# A minibinder at the surface of a Gimesia Bro-N domain-containing protein

The target is a Bro-N domain-containing protein from Gimesia.

Target sequence: MIRQQPGDLLEIEHDGNYFYIVVLTRITMFGGNIVFAWHNDGQRRDLESLQTDRTGFNACTDLIEPKREGKVTRIHRFSDTSDFWLTKYAKGANVFRKGEKARLWFLYEITDLTKEIGRYEKLPDEYRSAMDKMTSSFGIIASKIMARYTPDQNERL

Starting binder sequence: NEALEEILKLFKEYPDQYELLAKKFRKFARFYLKEAKKKDSKKDKEEVLERFFQDFLEWAVEEVMP

This is the structural model for those sequences.
């Protein structure tokens, strides 16, 4: 199984749709990746359109299922990924039930998801766009891509 | 511990997903055991445990609950 590297632009097929992410860093937590994901409606895109478009969001995702199914293709490798980091922060939620607002928010620097730097009952407005810390399966990421998700739209806020 | 009680309820509420829940719980536990070993104080180790339960619940809310 091919191991992705920082800078890899990956095309991923999921449920007959095509999605595009850049691997920014691997995270030791659960084998996931911090990525930039382009917003997309499931259509295939060429490299030129992706090189000029920065509309999307940062997320943590694993690629276990799409790689197992042979649905991941590396189509480019960026030497400089600085433009794909939209935030310096990540947020975690203390939540017990789907549909509920978070009881607490935990703030992290995006470079170290194991070191909490703040804790808030209501996340300050300046941190609402922090990346969601939790590693999601790619199916959840694909749904967020199609919905034009941004982290400040997190339903738990 | 309130988070641990919620985790136990989760296993009871979704018995058809027990293998997934158990596999993920062990994976989270393995990671946080390594993190706890890096800490010198009992207080810091307890904070790692709190983070483990909160992160597992956050994952389950996203991936398991309908």
């Amino acid at each position: 199984m091919i191991r992705q590297q920082p800078g890899d632009l990956l095309e991923i097929e999921h449920d007959g749709n095509y999605f595009y992410i850049v691997v920014l860093t691997r995270i030791t937590m659960f084998g996931g990746n911090i990525v930039f994901a382009w917003h997309n409606d499931g259509q295939r895109r060429d490299l030129e359109s992706l090189q000029t478009d920065r509309t999307g969001f940062n997320a943590c995702t694993d690629l276990i299922e799409p790689k197992r199914e042979g649905k991941v293709t590396r189509i480019h490798r960026f030497s400089d990924t600085s433009d794909f980091w939209l935030t310096k922060y990540a947020k975690g939620a203390n939540v017990f039930r789907k549909g509920e607002k978070a009881r607490l928010w935990f703030l992290y620097e995006i470079t170290d998801l194991t070191k909490e730097i703040g804790r808030y009952e209501k996340l300050p407005d300046e941190y609402r766009s922090a990346m969601d810390k939790m590693t999601s399966s790619f199916g959840i990421i694909a749904s967020k891509i199609m919905a034009r998700y941004t982290p400040d739209q997190n339903e738990r806020l | 511990n309130e988070a641990l009680e919620e985790i136990l309820k989760l296993f009871k509420e979704y018995p058809d997903q027990y293998e997934l829940l158990a596999k993920k719980f062990r994976k989270f536990a393995r990671f946080y055991l390594k993190e706890a070993k890096k800490k010198d104080s009992k207080k810091d180790k307890e904070e790692v445990l709190e983070r483990f339960f909160q992160d597992f619940l956050e994952w389950a809310v996203e991936e398991v609950m309908p």

Every structure and every verdict on binding here comes from computation, not measurement.

## Helix 3 and the tail

The first mutant carries E62→S in binder helix 3, where the glutamate rests against target I140 and forms salt bridges with K144 and R156. Predicted recognition of the target equals that of the starting design, which remains the baseline, the best design so far. Serine keeps only a hydrogen bond to R156, so the long acidic side chain appears dispensable.

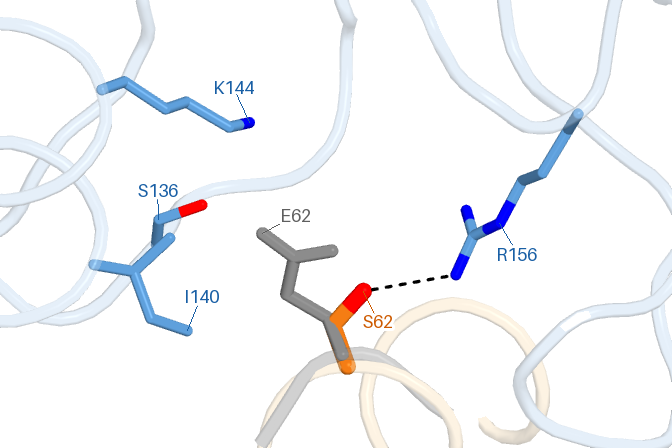
E62→S, with the old side chain in gray, the new one in orange, and target S136, I140, K144 and R156 in blue. Each close-up shows one of several predicted models, with close polar atoms joined by dashes; the text counts only contacts that most of the models share.

Q54→I replaces a helix 3 glutamine that lies against target N94 and F106. In the modelled complex, this mutant binds more favorably than the baseline and takes its place. Isoleucine has the same neighbors, while binder F28 gains contact with target M134, and binder Y32 with target M29. A branched hydrocarbon probably suits the F106 ring better than a polar amide does, and it may also help helix 2 settle against the target.

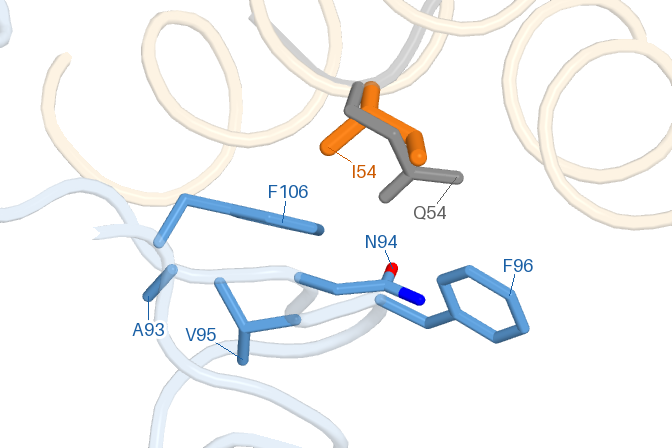
Q54→I beside target N94, F96 and F106.

E62→M/E63→R/M65→W alters the end of helix 3 and the tail. Besides the salt-bridging E62, it replaces E63, which hydrogen-bonds to target S137 and touches S136 and I140, and M65, which lies along target R97 and K98. I read the prediction as a loss for binding, and the edits are dropped. W65 preserves the tail's contacts, but M62 and R63 only graze the target, and binder V61 parts from target V95. Trading away acids near a basic patch may be the cost, though no edit is tested alone.

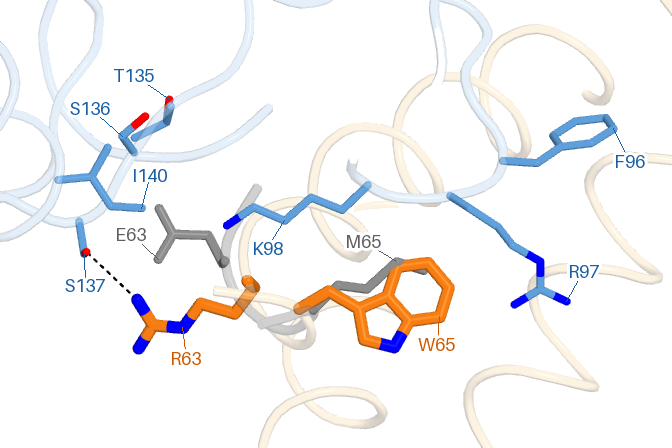
E63→R and M65→W, with target R97, K98, S137 and I140.

The binder's last residue, which only brushes target K98, is changed by P66→K. No net effect on binding is predicted, and proline stays. Lysine makes equally little contact, which suggests that this position is too peripheral for the added charge to matter.

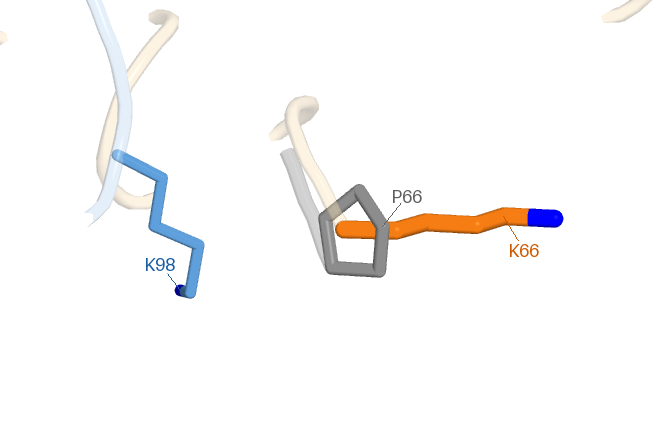
P66→K near target K98.

## Around the target's aromatic residues and R156

F28→M/R51→K/M65→Q edits helix 2, helix 3 and the tail. Binder F28 meets target F30 and M134, and M65 flanks target R97 and K98. Binder R51 leans on target F106, hydrogen-bonds to Y108 and pairs with E116, close to the like charges of R119 and K133. Computed recognition matches the baseline's, so nothing is carried forward. M28 keeps F30 but loses M134, K51 retains arginine's favorable contacts, and Q65 hydrogen-bonds to the target backbone at F96 and K98. Each replacement seems to do enough of its predecessor's work.

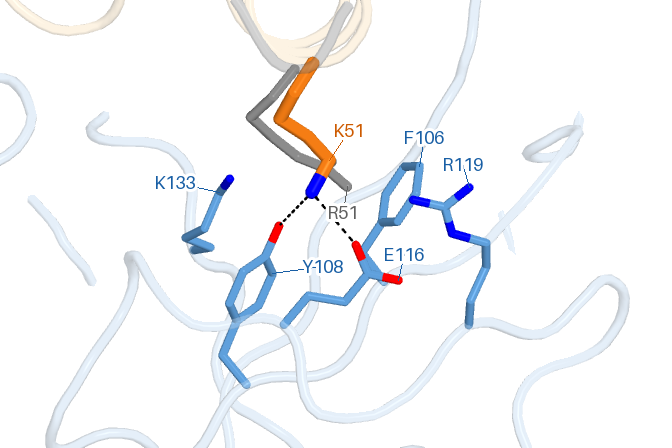
R51→K among target F106, Y108, E116, R119 and K133.

E2→I changes a helix 1 glutamate that sits against target F96. The mutant is predicted to bind about as favorably as the baseline and is set aside. Isoleucine also contacts F96, while binder F31 gains target F30 and binder Y32 loses target M29. A more hydrophobic side chain apparently adds little to what the glutamate already offers the ring.

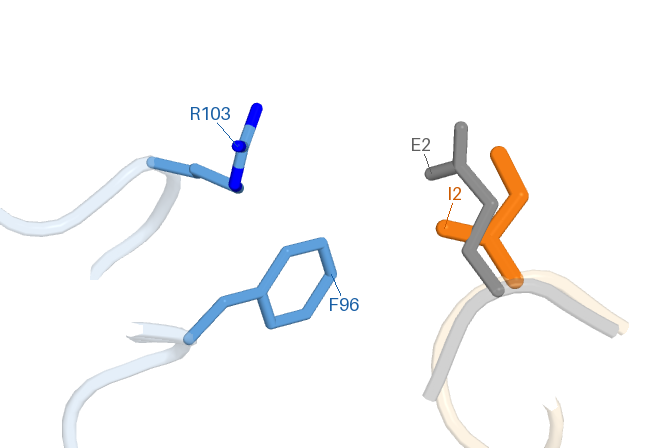
E2→I with target F96 and R103.

R51→K/E58→D/E62→D shortens charged residues along helix 3. Binder R51 pairs with target E116, and E62 with target K144 and R156. Binder E58 nestles against target G92, A93 and M134, hydrogen-bonds to the A93 backbone and forms a salt bridge with R156. As I read the prediction, this is a non-event for binding, and the baseline stands. K51 still pairs with E116, D58 holds the A93 backbone, and both aspartates reach R156. These surviving links may be why it matters little that D62 lies near the like charge of target E155 and binder V61 leaves target F96.

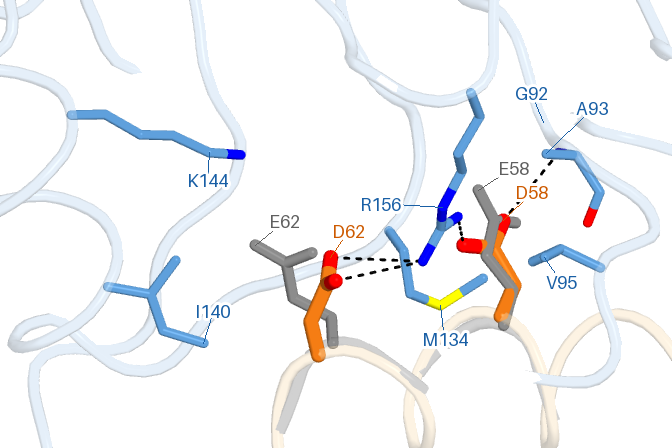
E58→D and E62→D, with target A93, M134, K144 and R156.

A3→N/F28→M/E62→D changes each helix. Binder A3 scarcely reaches target F96, F28 meets target F30 and M134, and E62 engages target I140, K144 and R156. What follows is a predicted enhancement of binding, and all three edits join I54 in the new baseline. N3 makes a hydrogen bond to target N94, M28 keeps F30, and D62 keeps R156. Since the other two edits have appeared in neutral mutants, the new bond from N3 is a plausible cause, but it is not isolated.

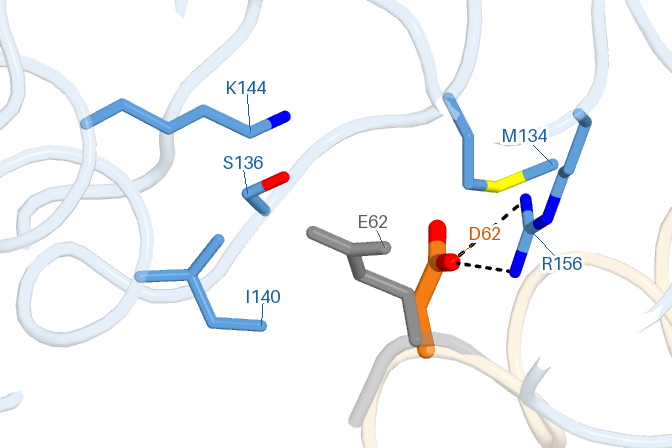
E62→D near target I140, K144 and R156.

Y32→F/E58→S/D62→Y replaces a helix 2 tyrosine lying on target M29 and F30, along with both acids that pair with target R156. Predicted recognition is poorer than in the baseline, and the mutant is discarded. F32 merely skims M29. S58 retains the bond to the A93 backbone but loses its packing and salt bridge, Y62 lies against R156 without balancing its charge, and binder W59 loses target M134. Leaving R156 with no acidic partner is a likely contributor.

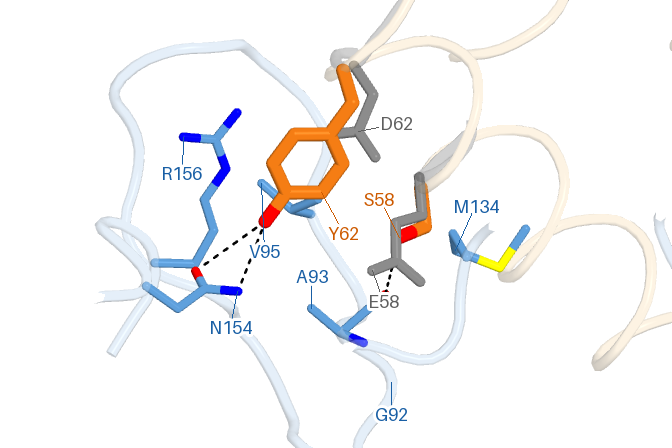
E58→S and D62→Y, with target G92, A93, M134 and R156.

## The S137 loop and the faces of helices 2 and 3

E63→H replaces the glutamate that hydrogen-bonds to both the backbone and side chain of target S137 and rests on I140. In the model, the mutant binds as favorably as the baseline, which keeps E63. Histidine preserves the backbone bond and the I140 contact, so neither the negative charge nor the bond to the serine hydroxyl seems essential.

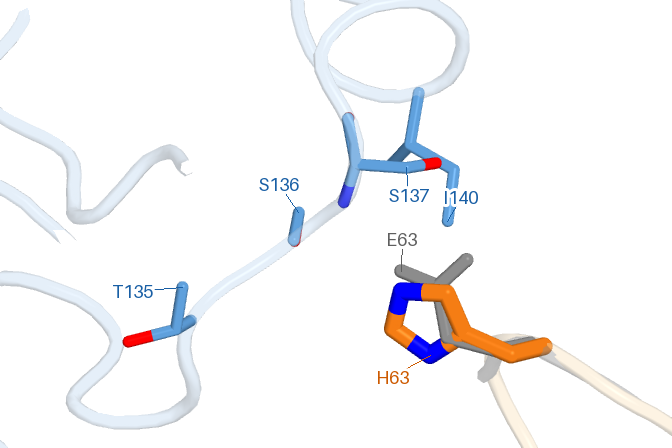
E63→H beside target T135, S136, S137 and I140.

A22→T/K23→R/R51→Q alters two helix 2 residues with no lasting target contact, plus the arginine that engages target F106, Y108 and E116. I take the computed result to be neutral for binding, and the edits are not kept. T22 and R23 also lack steady contacts, and Q51 only brushes its neighbors. The lost attraction to E116 may be offset by relief from repulsion by target R119 and K133.

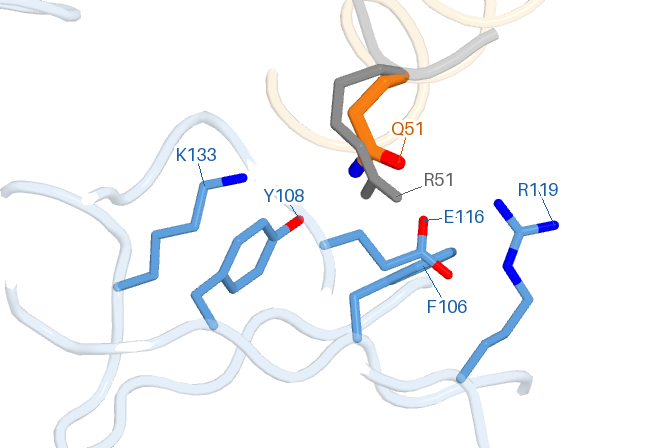
R51→Q with target F106, Y108, E116, R119 and K133.

E2→I/R51→Q/E58→D changes residues that form salt bridges with target R103, E116 and R156, respectively. The predicted consequence for binding is no net change, leaving the baseline in place. I2 keeps F96 without the bridge, and Q51 largely disengages. D58 holds A93, M134 and R156, although binder W59 and V61 lose target M134 and F96, respectively. A shorter acid again appears adequate at position 58.

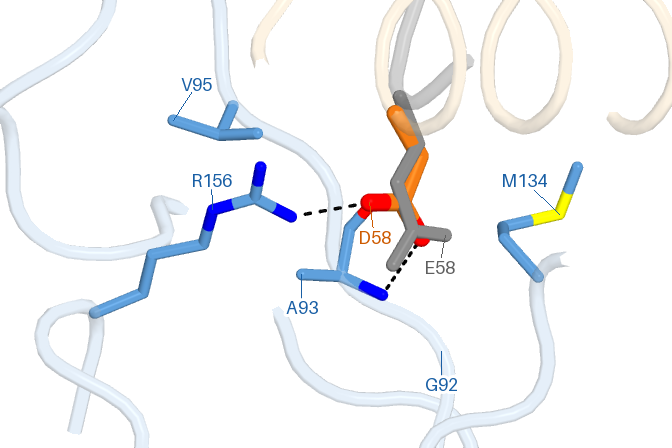
E58→D against target G92, A93, M134 and R156.

M28→F restores the original residue in place of the methionine touching target F30. Modelled recognition is on a par with the baseline, so M28 stays. The ring contacts F30 and regains M134 to no evident benefit. This suggests that the earlier gain from A3→N/F28→M/E62→D owes little to position 28.

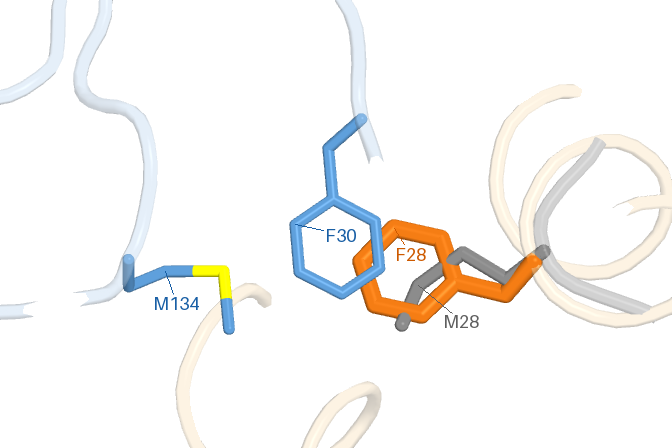
M28→F with target F30 and M134.

L10→V/R51→Q/E58→D combines an edit to a helix 1 leucine that has no steady target contact with edits to the partners of target E116 and R156. The computed complex is about as favorable as the baseline's, and the mutant is not adopted. V10 makes no lasting contact, Q51 makes little, and D58 again holds A93, M134 and R156. Binder V61 loses target F96, and binder M65 loses its backbone bond to target K98, so some loosening toward the tail seems tolerable.

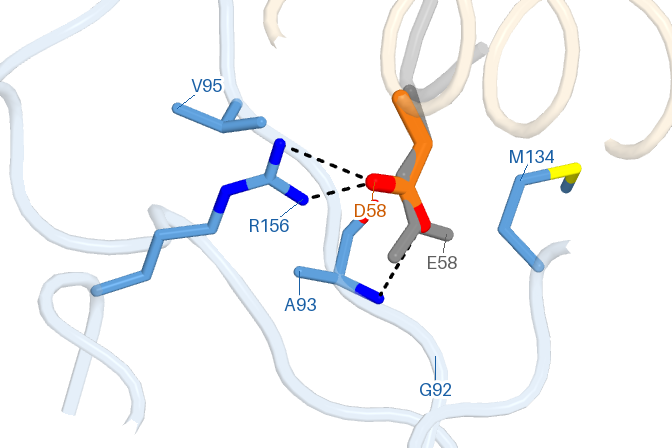
E58→D among target A93, V95, M134 and R156.

## The loops bearing F96 and F30

E6→R/E13→D/E63→M edits the helix 1 glutamates that pair with target R97, of which E6 also touches F96, and the glutamate bonded to target S137. I read the prediction as a large loss for binding, and the baseline is retained. R6 keeps F96 and hydrogen-bonds to target N94 and the V95 backbone, but neither it nor D13 pairs with R97. Binder E2 loses target F96 and R103, binder N3 loses N94, and M63 touches S137 without hydrogen bonds. New contacts from binder K24, F31 and E58 evidently do not compensate. Charge reversal near R97 probably unsettles helix 1, though the other edits may share the blame.

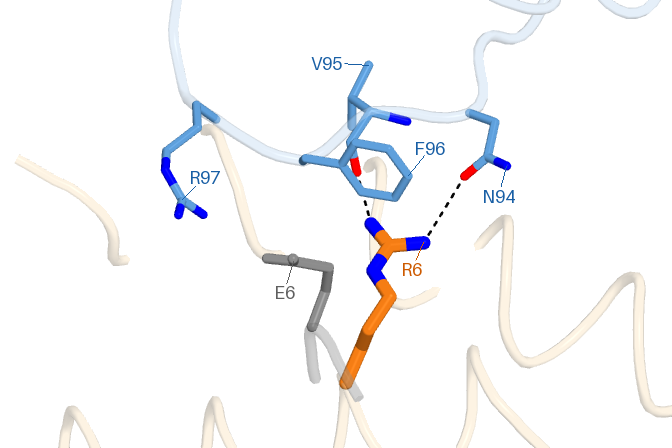
E6→R beside target N94, V95, F96 and R97.

E2→D shortens the acid that rests on target F96 and pairs with R103. No net effect on binding follows in the prediction, and glutamate stays. Aspartate hardly reaches either partner, which implies, as the isoleucine mutants do, that position 2 contributes little.

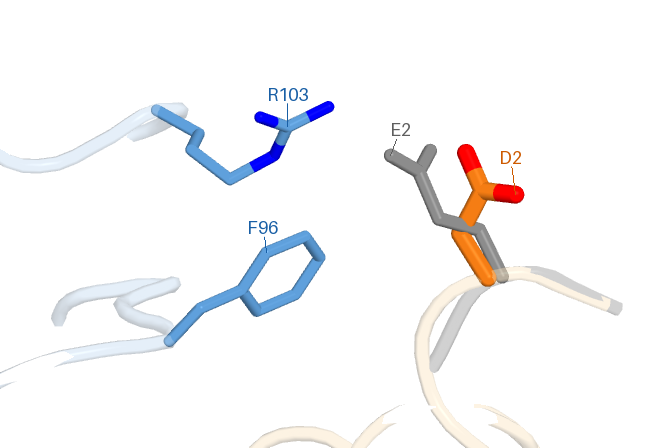
E2→D near target F96 and R103.

N3→M/F31→L/E58→N replaces the asparagine bonded to target N94, the ring lying on target M29 and T114, and the acid linking target A93 and R156. Predicted recognition is far poorer than in the baseline, and the edits are dropped. M3 trades its hydrogen bond for contact with F96, L31 only grazes M29, and N58 retains just M134. Binder K27 loses its bond to the target F30 backbone and binder W59 leaves M134, although binder E50 gains a salt bridge with target R119. Removing the acid at 58 again accompanies a decline, but the edits at 3 and 31 could matter too.

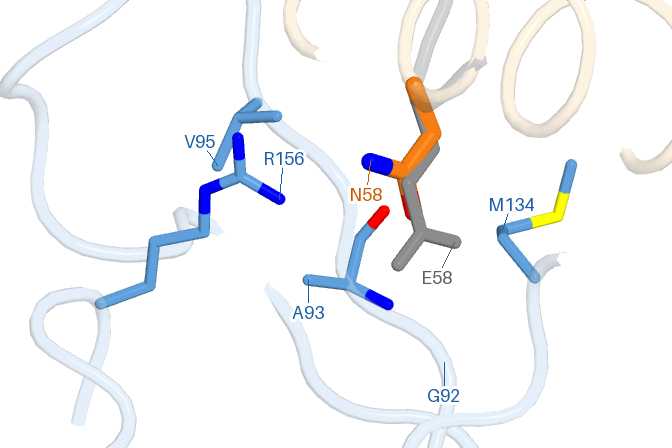
E58→N with target G92, A93, M134 and R156.

Y32→F removes the hydroxyl from the ring that meets target M29 and F30. In the modelled complex, the mutant binds as favorably as the baseline, and tyrosine is kept. F32 contacts only F30, and binder K27 loses its bond to that residue's backbone. The hydroxyl thus seems optional, which points to positions 58 and 62 as the likelier source of the decline with Y32→F/E58→S/D62→Y.

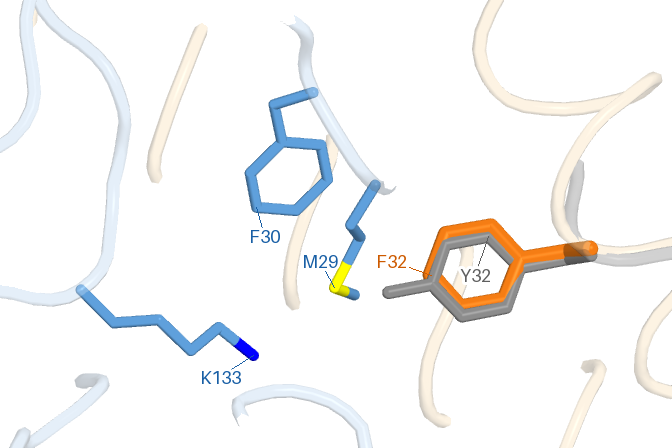
Y32→F beside target M29, F30 and K133.

## The interface as a whole

The best design carries A3→N/F28→M/Q54→I/E62→D. It is predicted to bind far better than the starting design, and its interface is modelled with confidence.

Final binder sequence: NENLEEILKLFKEYPDQYELLAKKFRKMARFYLKEAKKKDSKKDKEEVLERFFIDFLEWAVDEVMP

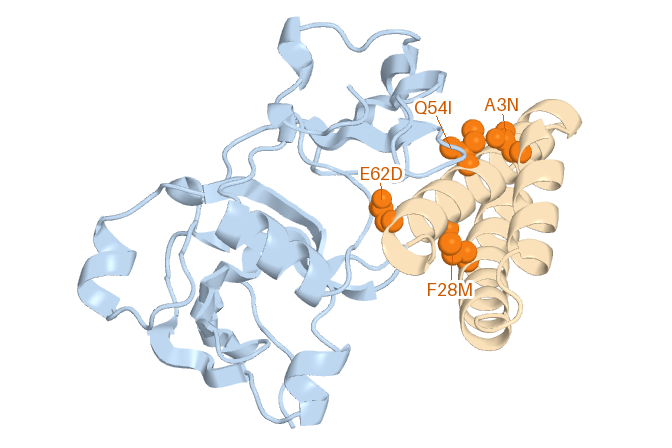
The final complex, with the target in pale blue, the binder in pale orange and the side chains that differ from the start as orange spheres.

The predictions favor a hydrophobic side chain at binder position 54, against target N94 and F106, where isoleucine gives the only gain traced to a single edit. They also favor an acid at 58, either glutamate or aspartate, that reaches both the target A93 backbone and R156. Asparagine at 3, bonded to target N94, and glutamates at 6 and 13, paired with target R97, are favored as well. The evidence for these positions, as for 58, comes from combined edits.

Around them, the best model covers target M29 and F30 with methionine at 28, where phenylalanine serves equally, and aromatic rings at 31 and 32. Binder D55, L57, W59 and V61 add contacts with target K133, M134 and the F96 loop, but their preferences are untested. Position 62 accepts a short acid or serine, and 63 accepts glutamate or histidine, both of which bond to the target S137 backbone. Positions 2, 51 and 66 tolerate the replacements tried.

The predictions disfavor combinations that remove the acid at 58, break the pairing of helix 1 with target R97, or put bulky residues in place of both acids at 62 and 63. What they favor overall is hydrophobic packing on the target's aromatic rings, bordered by acids that meet its arginines.